# Designing a nanobody against a Pseudomonas DUF1652 protein

The target is a DUF1652 domain-containing protein from an unclassified Pseudomonas.

Target sequence: MFLSALELRNIIESSFLPKRCQCTLSPDLSMTVKVYSDRETDHLDLFVTGIDAQRLNGCREIKELLVGLRSDLEHHVIEHPYSSKSKAH

Starting nanobody: QVQLVESGGGLVQPGGRLRLSCAASGFTFSIYLMQWYRQSPGTERELVAAILYKIGFTDYGDSVKGRFTISRDNAKTTVYLEMNSLKPEDTATYYCSAIERATEYWGRGTQVTVSS

Predicted starting complex, target first:
């Protein structure tokens, strides 16, 4: 993984401000992203699991992750396992 | 609203150099990724260079590696593209892109023409 875990988490968590975002990285480099509701304590607006942090090895991959997560948030796709490729590019 | 302004394009001879600039303004949150794309008539836009603005990590298209350098201004949300050893095939409209909160914003582009 060419970004540190701290750098990657900072990028992802800051991308959802002002919403609270918690990004966690397991020892097997599987990443989970939670974005919390700004209206209701402890409710999630987004919960995505199974993100392979080792595949986040360039600017394109990070952009694709964040754009996809934002799209899911905006389209109210609250909870799902991650797919690095929604269909077409 | 976010605005991107490119500058520095022009006409240059083969083997020459140019420096493009892209200044971002009007953002409410941090911009984390800035990019240069280019497009020639009849082709798709192609990635030229990208920078993860906060940490300085860079990435390049294969056709420009070793000749082009993307950099940032530590004091402003501005990126530069230093273009060396220019070739006629580098002739294109160069577009700046910035990502704020996973939304991609584009400038209007600046023309670079490499010709004798």
């Amino acid at each position: 993984m060419f970004l540190s875990a701290l750098e990657l988490r900072n990028i992802i968590e800051s991308s959802f401000l002002p919403k609270r975002c918690q990004c966690t990285l397991s020892p097997d480099l599987s990443m989970t992203v939670k974005v919390y509701s700004d209206r209701e304590t402890d409710h999630l607006d987004l919960f995505v699991t199974g993100i392979d942090a080792q595949r986040l090895n360039g600017c394109r991959e990070i952009k694709e992750l964040l754009v996809g997560l934002r799209s899911d948030l905006e389209h109210h796709v609250i909870e799902h396992p991650y797919s690095s490729k929604s269909k077409a590019h | 609203q976010v605005q991107l302004v490119e500058s520095g394009g022009g006409l240059v001879q083969p083997g020459g150099r140019l420096r493009l600039s892209c200044a971002a303004s009007g953002f409410t949150f941090s911009i984390y990724l800035m990019q240069w794309y280019r497009q020639s008539p009849g082709t798709e836009r192609e990635l030229v260079a990208a920078i993860l603005y906060k940490i300085g990590f860079t990435d390049y298209g294969d056709s420009v590696k070793g000749r082009f350098t993307i950099s940032r201004d530590n004091a402003k949300t501005t990126v530069y593209l230093e273009m060396n050893s220019l070739k006629p095939e580098d002739t294109a409209t160069y577009y700046c892109s910035a990502i704020e909160r996973a939304t991609e914003y584009w400038g209007r582009g600046t023309q670079v023409t490499v010709s004798s």

All structures and binding outcomes described here come from computation rather than measurement.

## CDR3 and the target's Phe16 loop

What happens when the binder has leucine in place of Ile99 and asparagine in place of Arg101?

Prediction: This candidate is expected to bind more tightly and becomes the reference, the design on which further mutations are made. Arg101 sits near the target's Arg70, a like charge. Neutral Asn101 keeps the backbone hydrogen bond to Arg70, adds one to the target's Leu17 backbone, and rests against Ser15 and Phe16. Binder residue 99 shifts from the target's Lys63 to hydrophobic Leu66 and Val67. Either mutation could be helping.

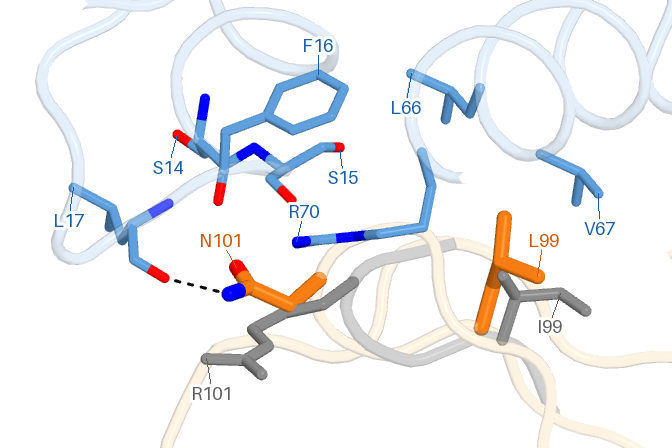
Leucine in place of Ile99 and asparagine in place of Arg101, with old side chains gray, new ones orange, and target residues including Phe16, Leu66 and Arg70 blue. Throughout, dashed lines are the polar contacts of just the one model drawn; the description keeps to bonds found in a majority of the models.

How does the binder fare with arginine in place of Gln35 and threonine in place of Asn101?

Prediction: Computed binding is far weaker, so the reference stays. No reliable pose emerges. In the reference, Gln35 of CDR1 hydrogen-bonds to the target's Lys63, which might repel an arginine.

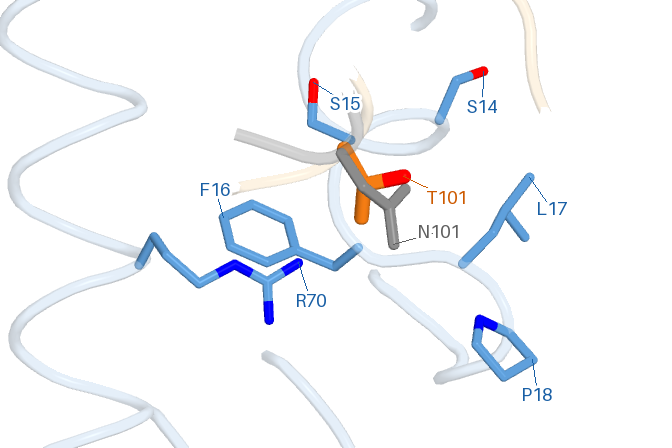
Threonine in place of Asn101, overlaid on the reference pose near target Phe16, Leu17 and Arg70.

What about valine in place of Thr58 and leucine in place of Asn101?

Prediction: The pair is expected to reduce affinity and is dropped. Residue 58 in CDR2 only grazes the target's Cys59 either way. Leu101 has no side-chain amide, and the hydrogen bond to the target's Leu17 backbone disappears along with packing on Phe16, a plausible source of the loss.

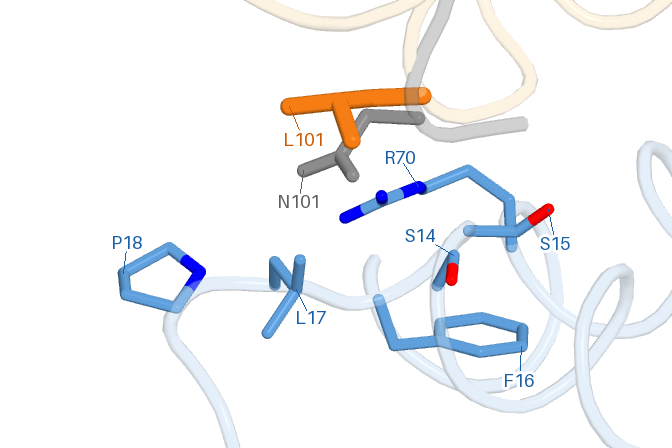
Leucine in place of Asn101, beside target Ser15, Phe16, Leu17 and Arg70.

## CDR1 and the target's helices

What follows from methionine in place of Phe29 and phenylalanine in place of Tyr32?

Prediction: This candidate is inferior by the score and is set aside. Met29 still meets the target's Leu17. Phe32 keeps the target's Ile11 but trades a hydrogen bond with Ser14 for packing on Ile62 and Leu66. The binder's Asn101 and Ala102 also lose the target's Phe16, so the cost may lie beyond the mutated sites.

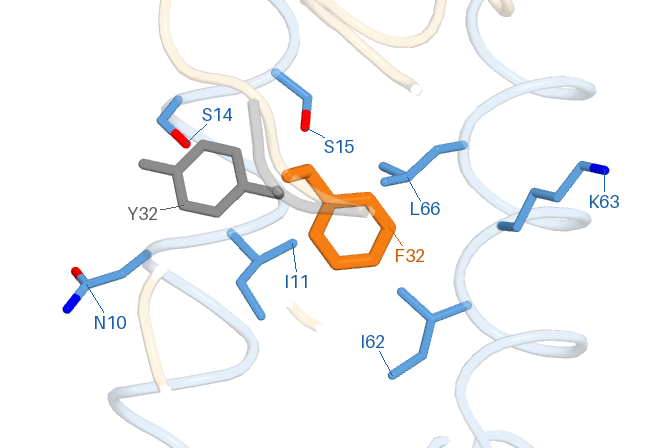
Phenylalanine in place of Tyr32, among target Ile11, Ser14, Ile62 and Leu66.

How do isoleucine in place of Leu33 and isoleucine in place of Ala102 affect the design?

Prediction: They are computed to be highly unfavorable and are not kept. The candidate's placement is uncertain. In the reference, Leu33 lies against the target's Cys59 and Lys63, while Ala102 in CDR3 nestles among the target's Phe16, Leu66 and Arg70. Branching near the backbone may fit poorly at either site.

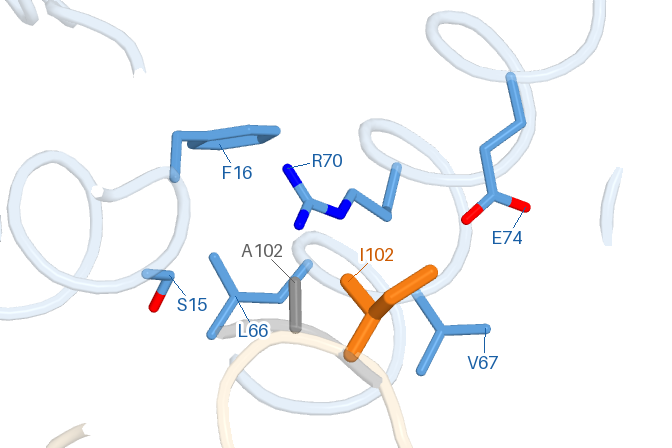
Isoleucine in place of Ala102, with target Phe16, Leu66 and Arg70.

What if the binder carries arginine in place of Leu33 and tryptophan in place of Leu52?

Prediction: It is expected to bind far more weakly, and the reference stands. With no dependable pose, explanations are tentative. Arg33 would bring positive charge toward the target's Lys63, and Trp52 might crowd the spot where CDR2 meets the target's Leu3 and Cys59.

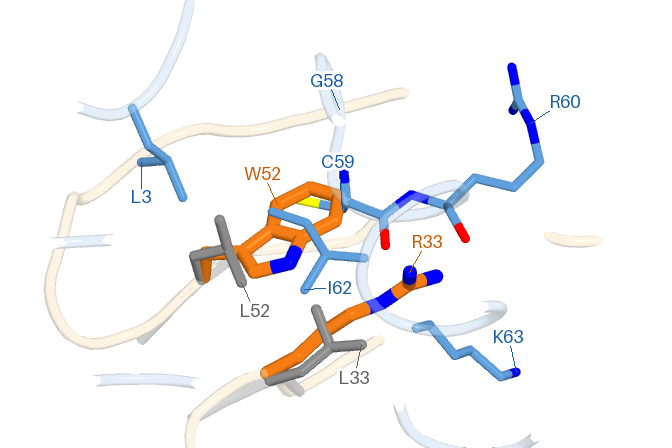
Arginine in place of Leu33 and tryptophan in place of Leu52, overlaid on the reference pose near target Leu3, Cys59 and Lys63.

## CDR2 and the surface around the target's Cys59

What comes of tyrosine in place of both Asp59 and Asn101?

Prediction: Modelled binding is much weaker, and both mutations are discarded. The complex cannot be placed with confidence. In the reference, the binder's Asp59 and Asn101 hydrogen-bond to the target backbone at Cys59 and Leu17, respectively. Large rings probably cannot reproduce those close polar contacts.

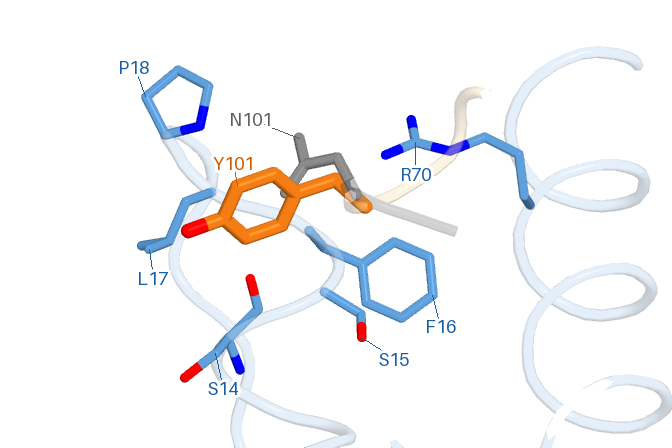
Tyrosine in place of Asn101, overlaid on the reference pose beside target Phe16, Leu17 and Arg70.

How does a candidate with leucine in place of Ile51 and serine in place of Asp59 compare?

Prediction: It is computed to bind more weakly, leaving the reference unchanged. Leu51 gives up a marginal contact with the target's Cys59. Ser59 removes a negative charge near the target's Glu61 but loses the hydrogen bond and most packing with Cys59, perhaps because serine is too short.

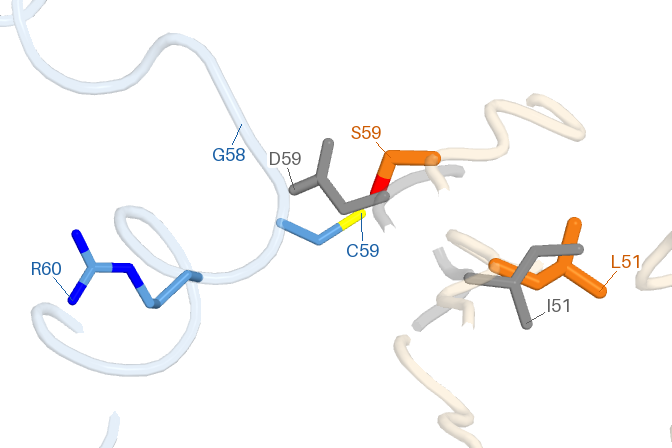
Leucine in place of Ile51 and serine in place of Asp59, near target Gly58, Cys59 and Arg60.

What is the effect of glycine in place of Phe29 and serine in place of Ile51?

Prediction: The mutations are expected to reduce affinity and are left behind. No trustworthy pose is available. Glycine removes the CDR1 ring that covers the target's Leu17, while serine might disturb the binder's own hydrophobic packing.

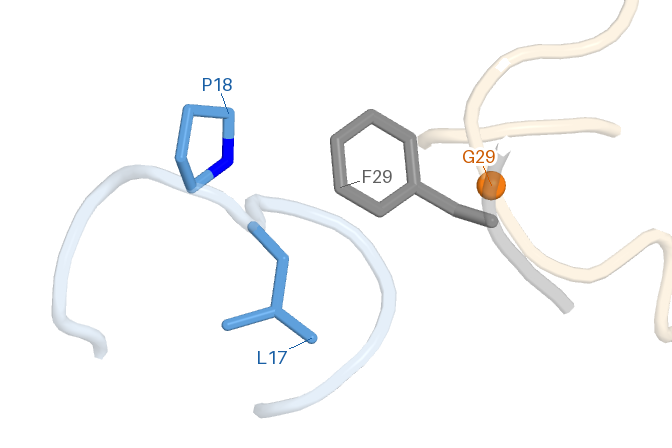
Glycine in place of Phe29, with target Leu17 and Pro18.

And methionine in place of Ile51, with alanine in place of Phe57?

Prediction: Computed binding is about the same, so the reference is retained. Met51 stays at the fringe of the interface. Binder residue 57 exchanges the target's Cys59 for Phe2, and the even result suggests that its ring is dispensable.

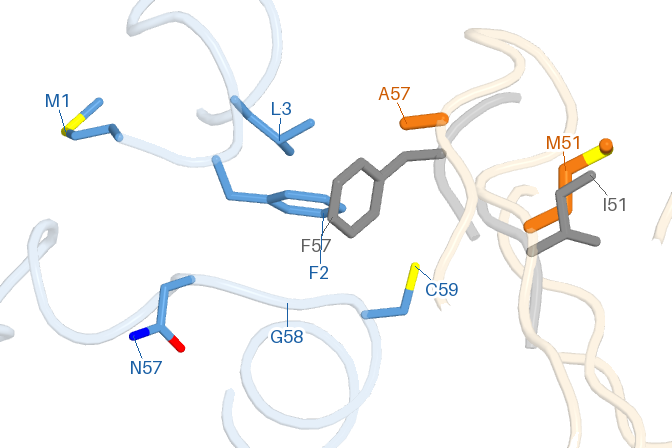
Methionine in place of Ile51 and alanine in place of Phe57, near target Phe2 and Cys59.

Where do valine in place of Phe29 and glutamine in place of Phe57 lead?

Prediction: The pair is computed to be unfavorable and is not adopted. Gln57 leans on the target's Phe2 instead of Cys59. Val29 no longer reaches the target's Leu17, and the binder's Asn101 loses its packing on Ser15 and Phe16, suggesting a looser hold on that stretch of the target.

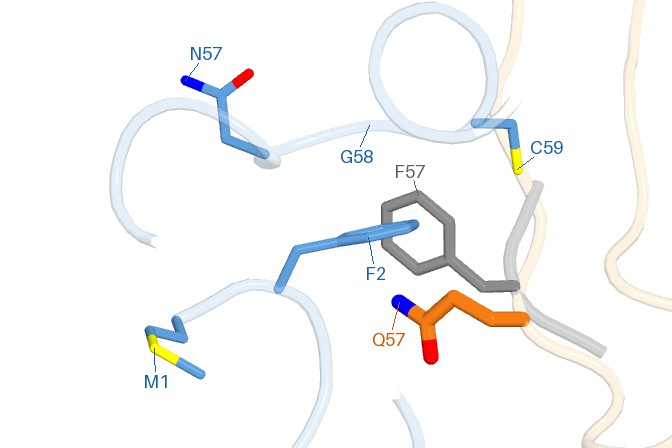
Glutamine in place of Phe57, beside target Phe2, Gly58 and Cys59.

What happens with tryptophan in place of Phe57 and leucine in place of Asp59?

Prediction: This candidate is far inferior by the score and is dropped. Its binding position is unresolved. Leucine's side chain cannot hydrogen-bond to the target's Cys59 backbone, and tryptophan may be too bulky alongside it.

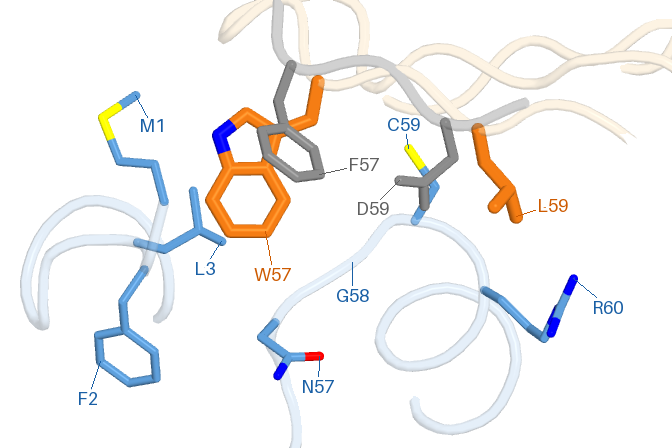
Tryptophan in place of Phe57 and leucine in place of Asp59, with target Phe2, Gly58 and Cys59.

How about proline in place of Ser30 and methionine in place of Phe57?

Prediction: Together they are expected to enhance affinity, and this candidate becomes the reference. Where Phe57 meets only the target's Cys59, flexible Met57 lies along the target's Asn57, Gly58, Cys59 and Ile62. Residue 30 makes no lasting target contact either way, though proline may stiffen CDR1. The gain comes even as the binder's Tyr32 loses its hydrogen bond to the target's Ser14.

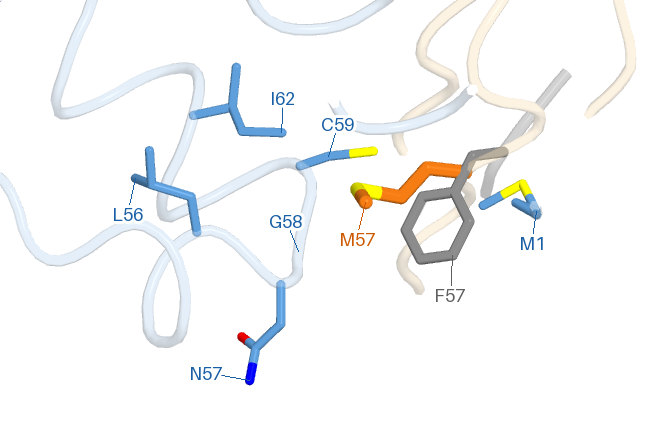
Methionine in place of Phe57, beside target Asn57, Gly58, Cys59 and Ile62.

What results from phenylalanine in place of Met57 and serine in place of Thr103?

Prediction: Modelled binding is far weaker, so neither is kept. Phe57 leaves methionine's patch for the target's Phe2, and the binder's Gln35 loses its hydrogen bond to the target's Lys63. Residue 103 in CDR3 only skims the target's Arg70 and Glu74 in both forms. The contacts point toward position 57, although the paired mutations prevent a firm assignment.

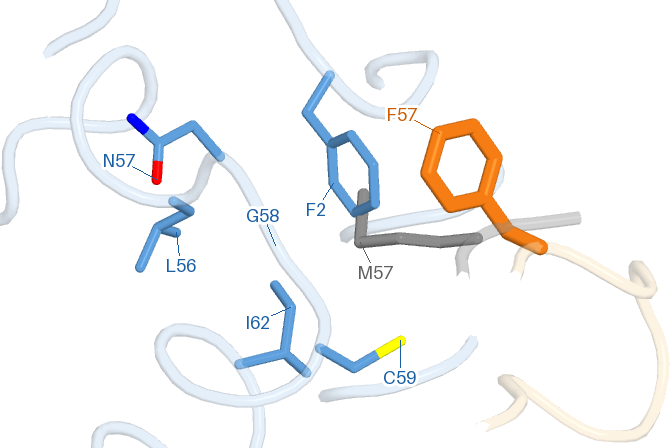
Phenylalanine in place of Met57, with target Phe2, Gly58, Cys59 and Ile62.

## The loops facing the target's Ile11

How does the binder respond to tyrosine in place of Phe29 and valine in place of Tyr32?

Prediction: Computed binding is stronger, and both mutations join the reference. Tyr29 keeps the target's Leu17, and Val32 keeps its Ile11. In CDR2, Leu52 and Ile55 gain the target's Leu3 and Met57 gains its Met1, while some other packing is lost. A smaller residue 32 may let the binder settle differently, but neither mutation is tested alone.

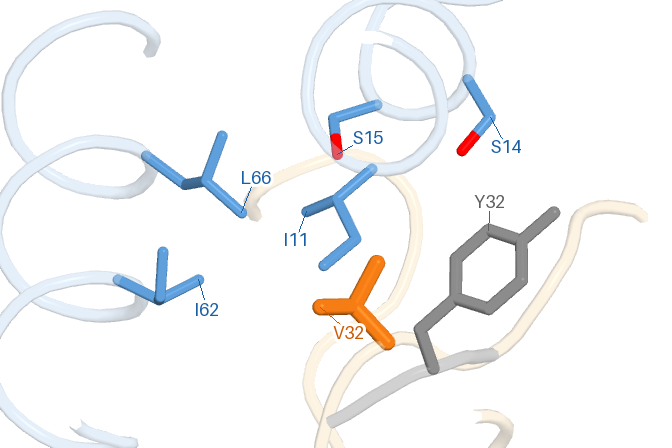
Valine in place of Tyr32, near target Ile11, Ser14 and Leu66.

What do serine in place of Lys54 and valine in place of Ile55 do?

Prediction: Expected affinity is essentially unchanged, and the reference holds. Shorter Val55 retains the target's Leu3 and Glu7 but loses Ile11. Ser54 brushes that same residue, whereas Lys54 has no consistent partner.

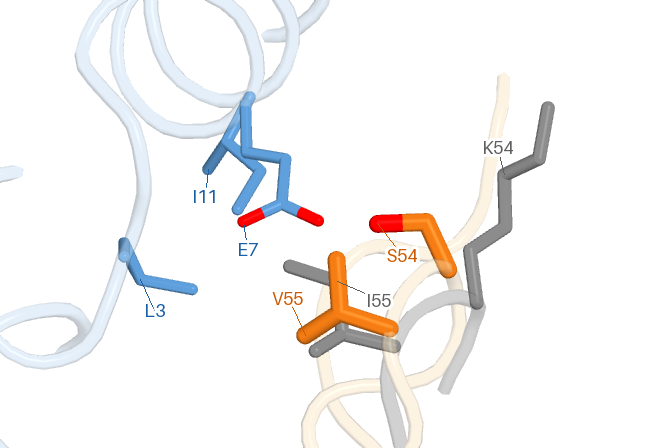
Serine in place of Lys54 and valine in place of Ile55, beside target Leu3, Glu7 and Ile11.

What if valine in place of Ile55 comes with isoleucine in place of Thr103?

Prediction: The candidate is roughly level by the score and is not carried forward. Val55 again loses the target's Ile11, while Ile103 sits more fully against the target's Arg70. These effects may be small or may cancel.

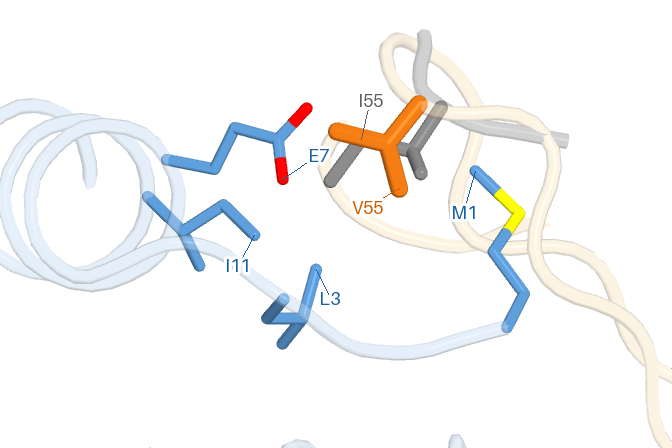
Valine in place of Ile55, with target Met1, Leu3, Glu7 and Ile11.

## The whole interface

The best design carries Tyr29, Pro30, Val32, Met57, Leu99 and Asn101. It is predicted to bind far more tightly than the starting nanobody, with a confidently modelled interface.

Final nanobody: QVQLVESGGGLVQPGGRLRLSCAASGFTYPIVLMQWYRQSPGTERELVAAILYKIGMTDYGDSVKGRFTISRDNAKTTVYLEMNSLKPEDTATYYCSALENATEYWGRGTQVTVSS

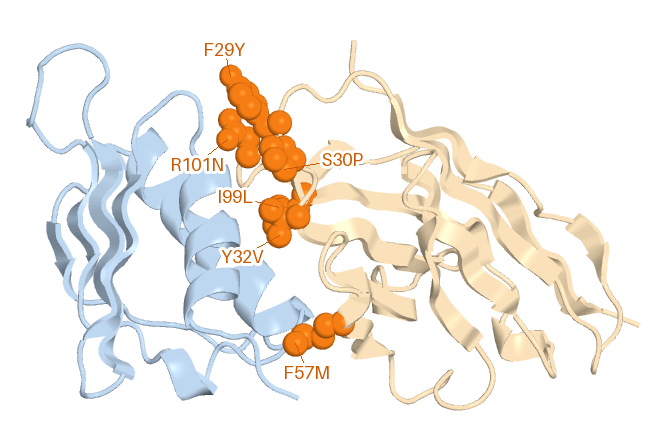
The final complex, with the target pale blue, the binder pale orange, and side chains that differ from the start as orange spheres.

The predictions favor mostly modest hydrophobic side chains. The binder's Val32 covers the target's Ile11, its Leu33 and Ala50 meet the target's Cys59, and its Leu99 and Ala102 meet the target's Leu66. The binder's Leu52, Ile55 and flexible Met57 gather around the target's Leu3, and an aromatic residue 29 suits the target's Leu17.

They also favor well-placed polar groups. The binder's Asn101 hydrogen-bonds to the target backbone at Phe16 and Leu17, and its Asp59 does so at Cys59. The target's Lys63 forms hydrogen bonds with the binder's Gln35 and Tyr37 and a salt bridge with its Glu104.

Since mutations come in pairs, the cautions are inferences. The predictions favor avoiding positive charge near the target's Lys63 and Arg70, tryptophan at binder positions 52 and 57, extra bulk at 102, very short side chains at 29, and replacements at 59 or 101 that give up hydrogen bonds to the target's backbone.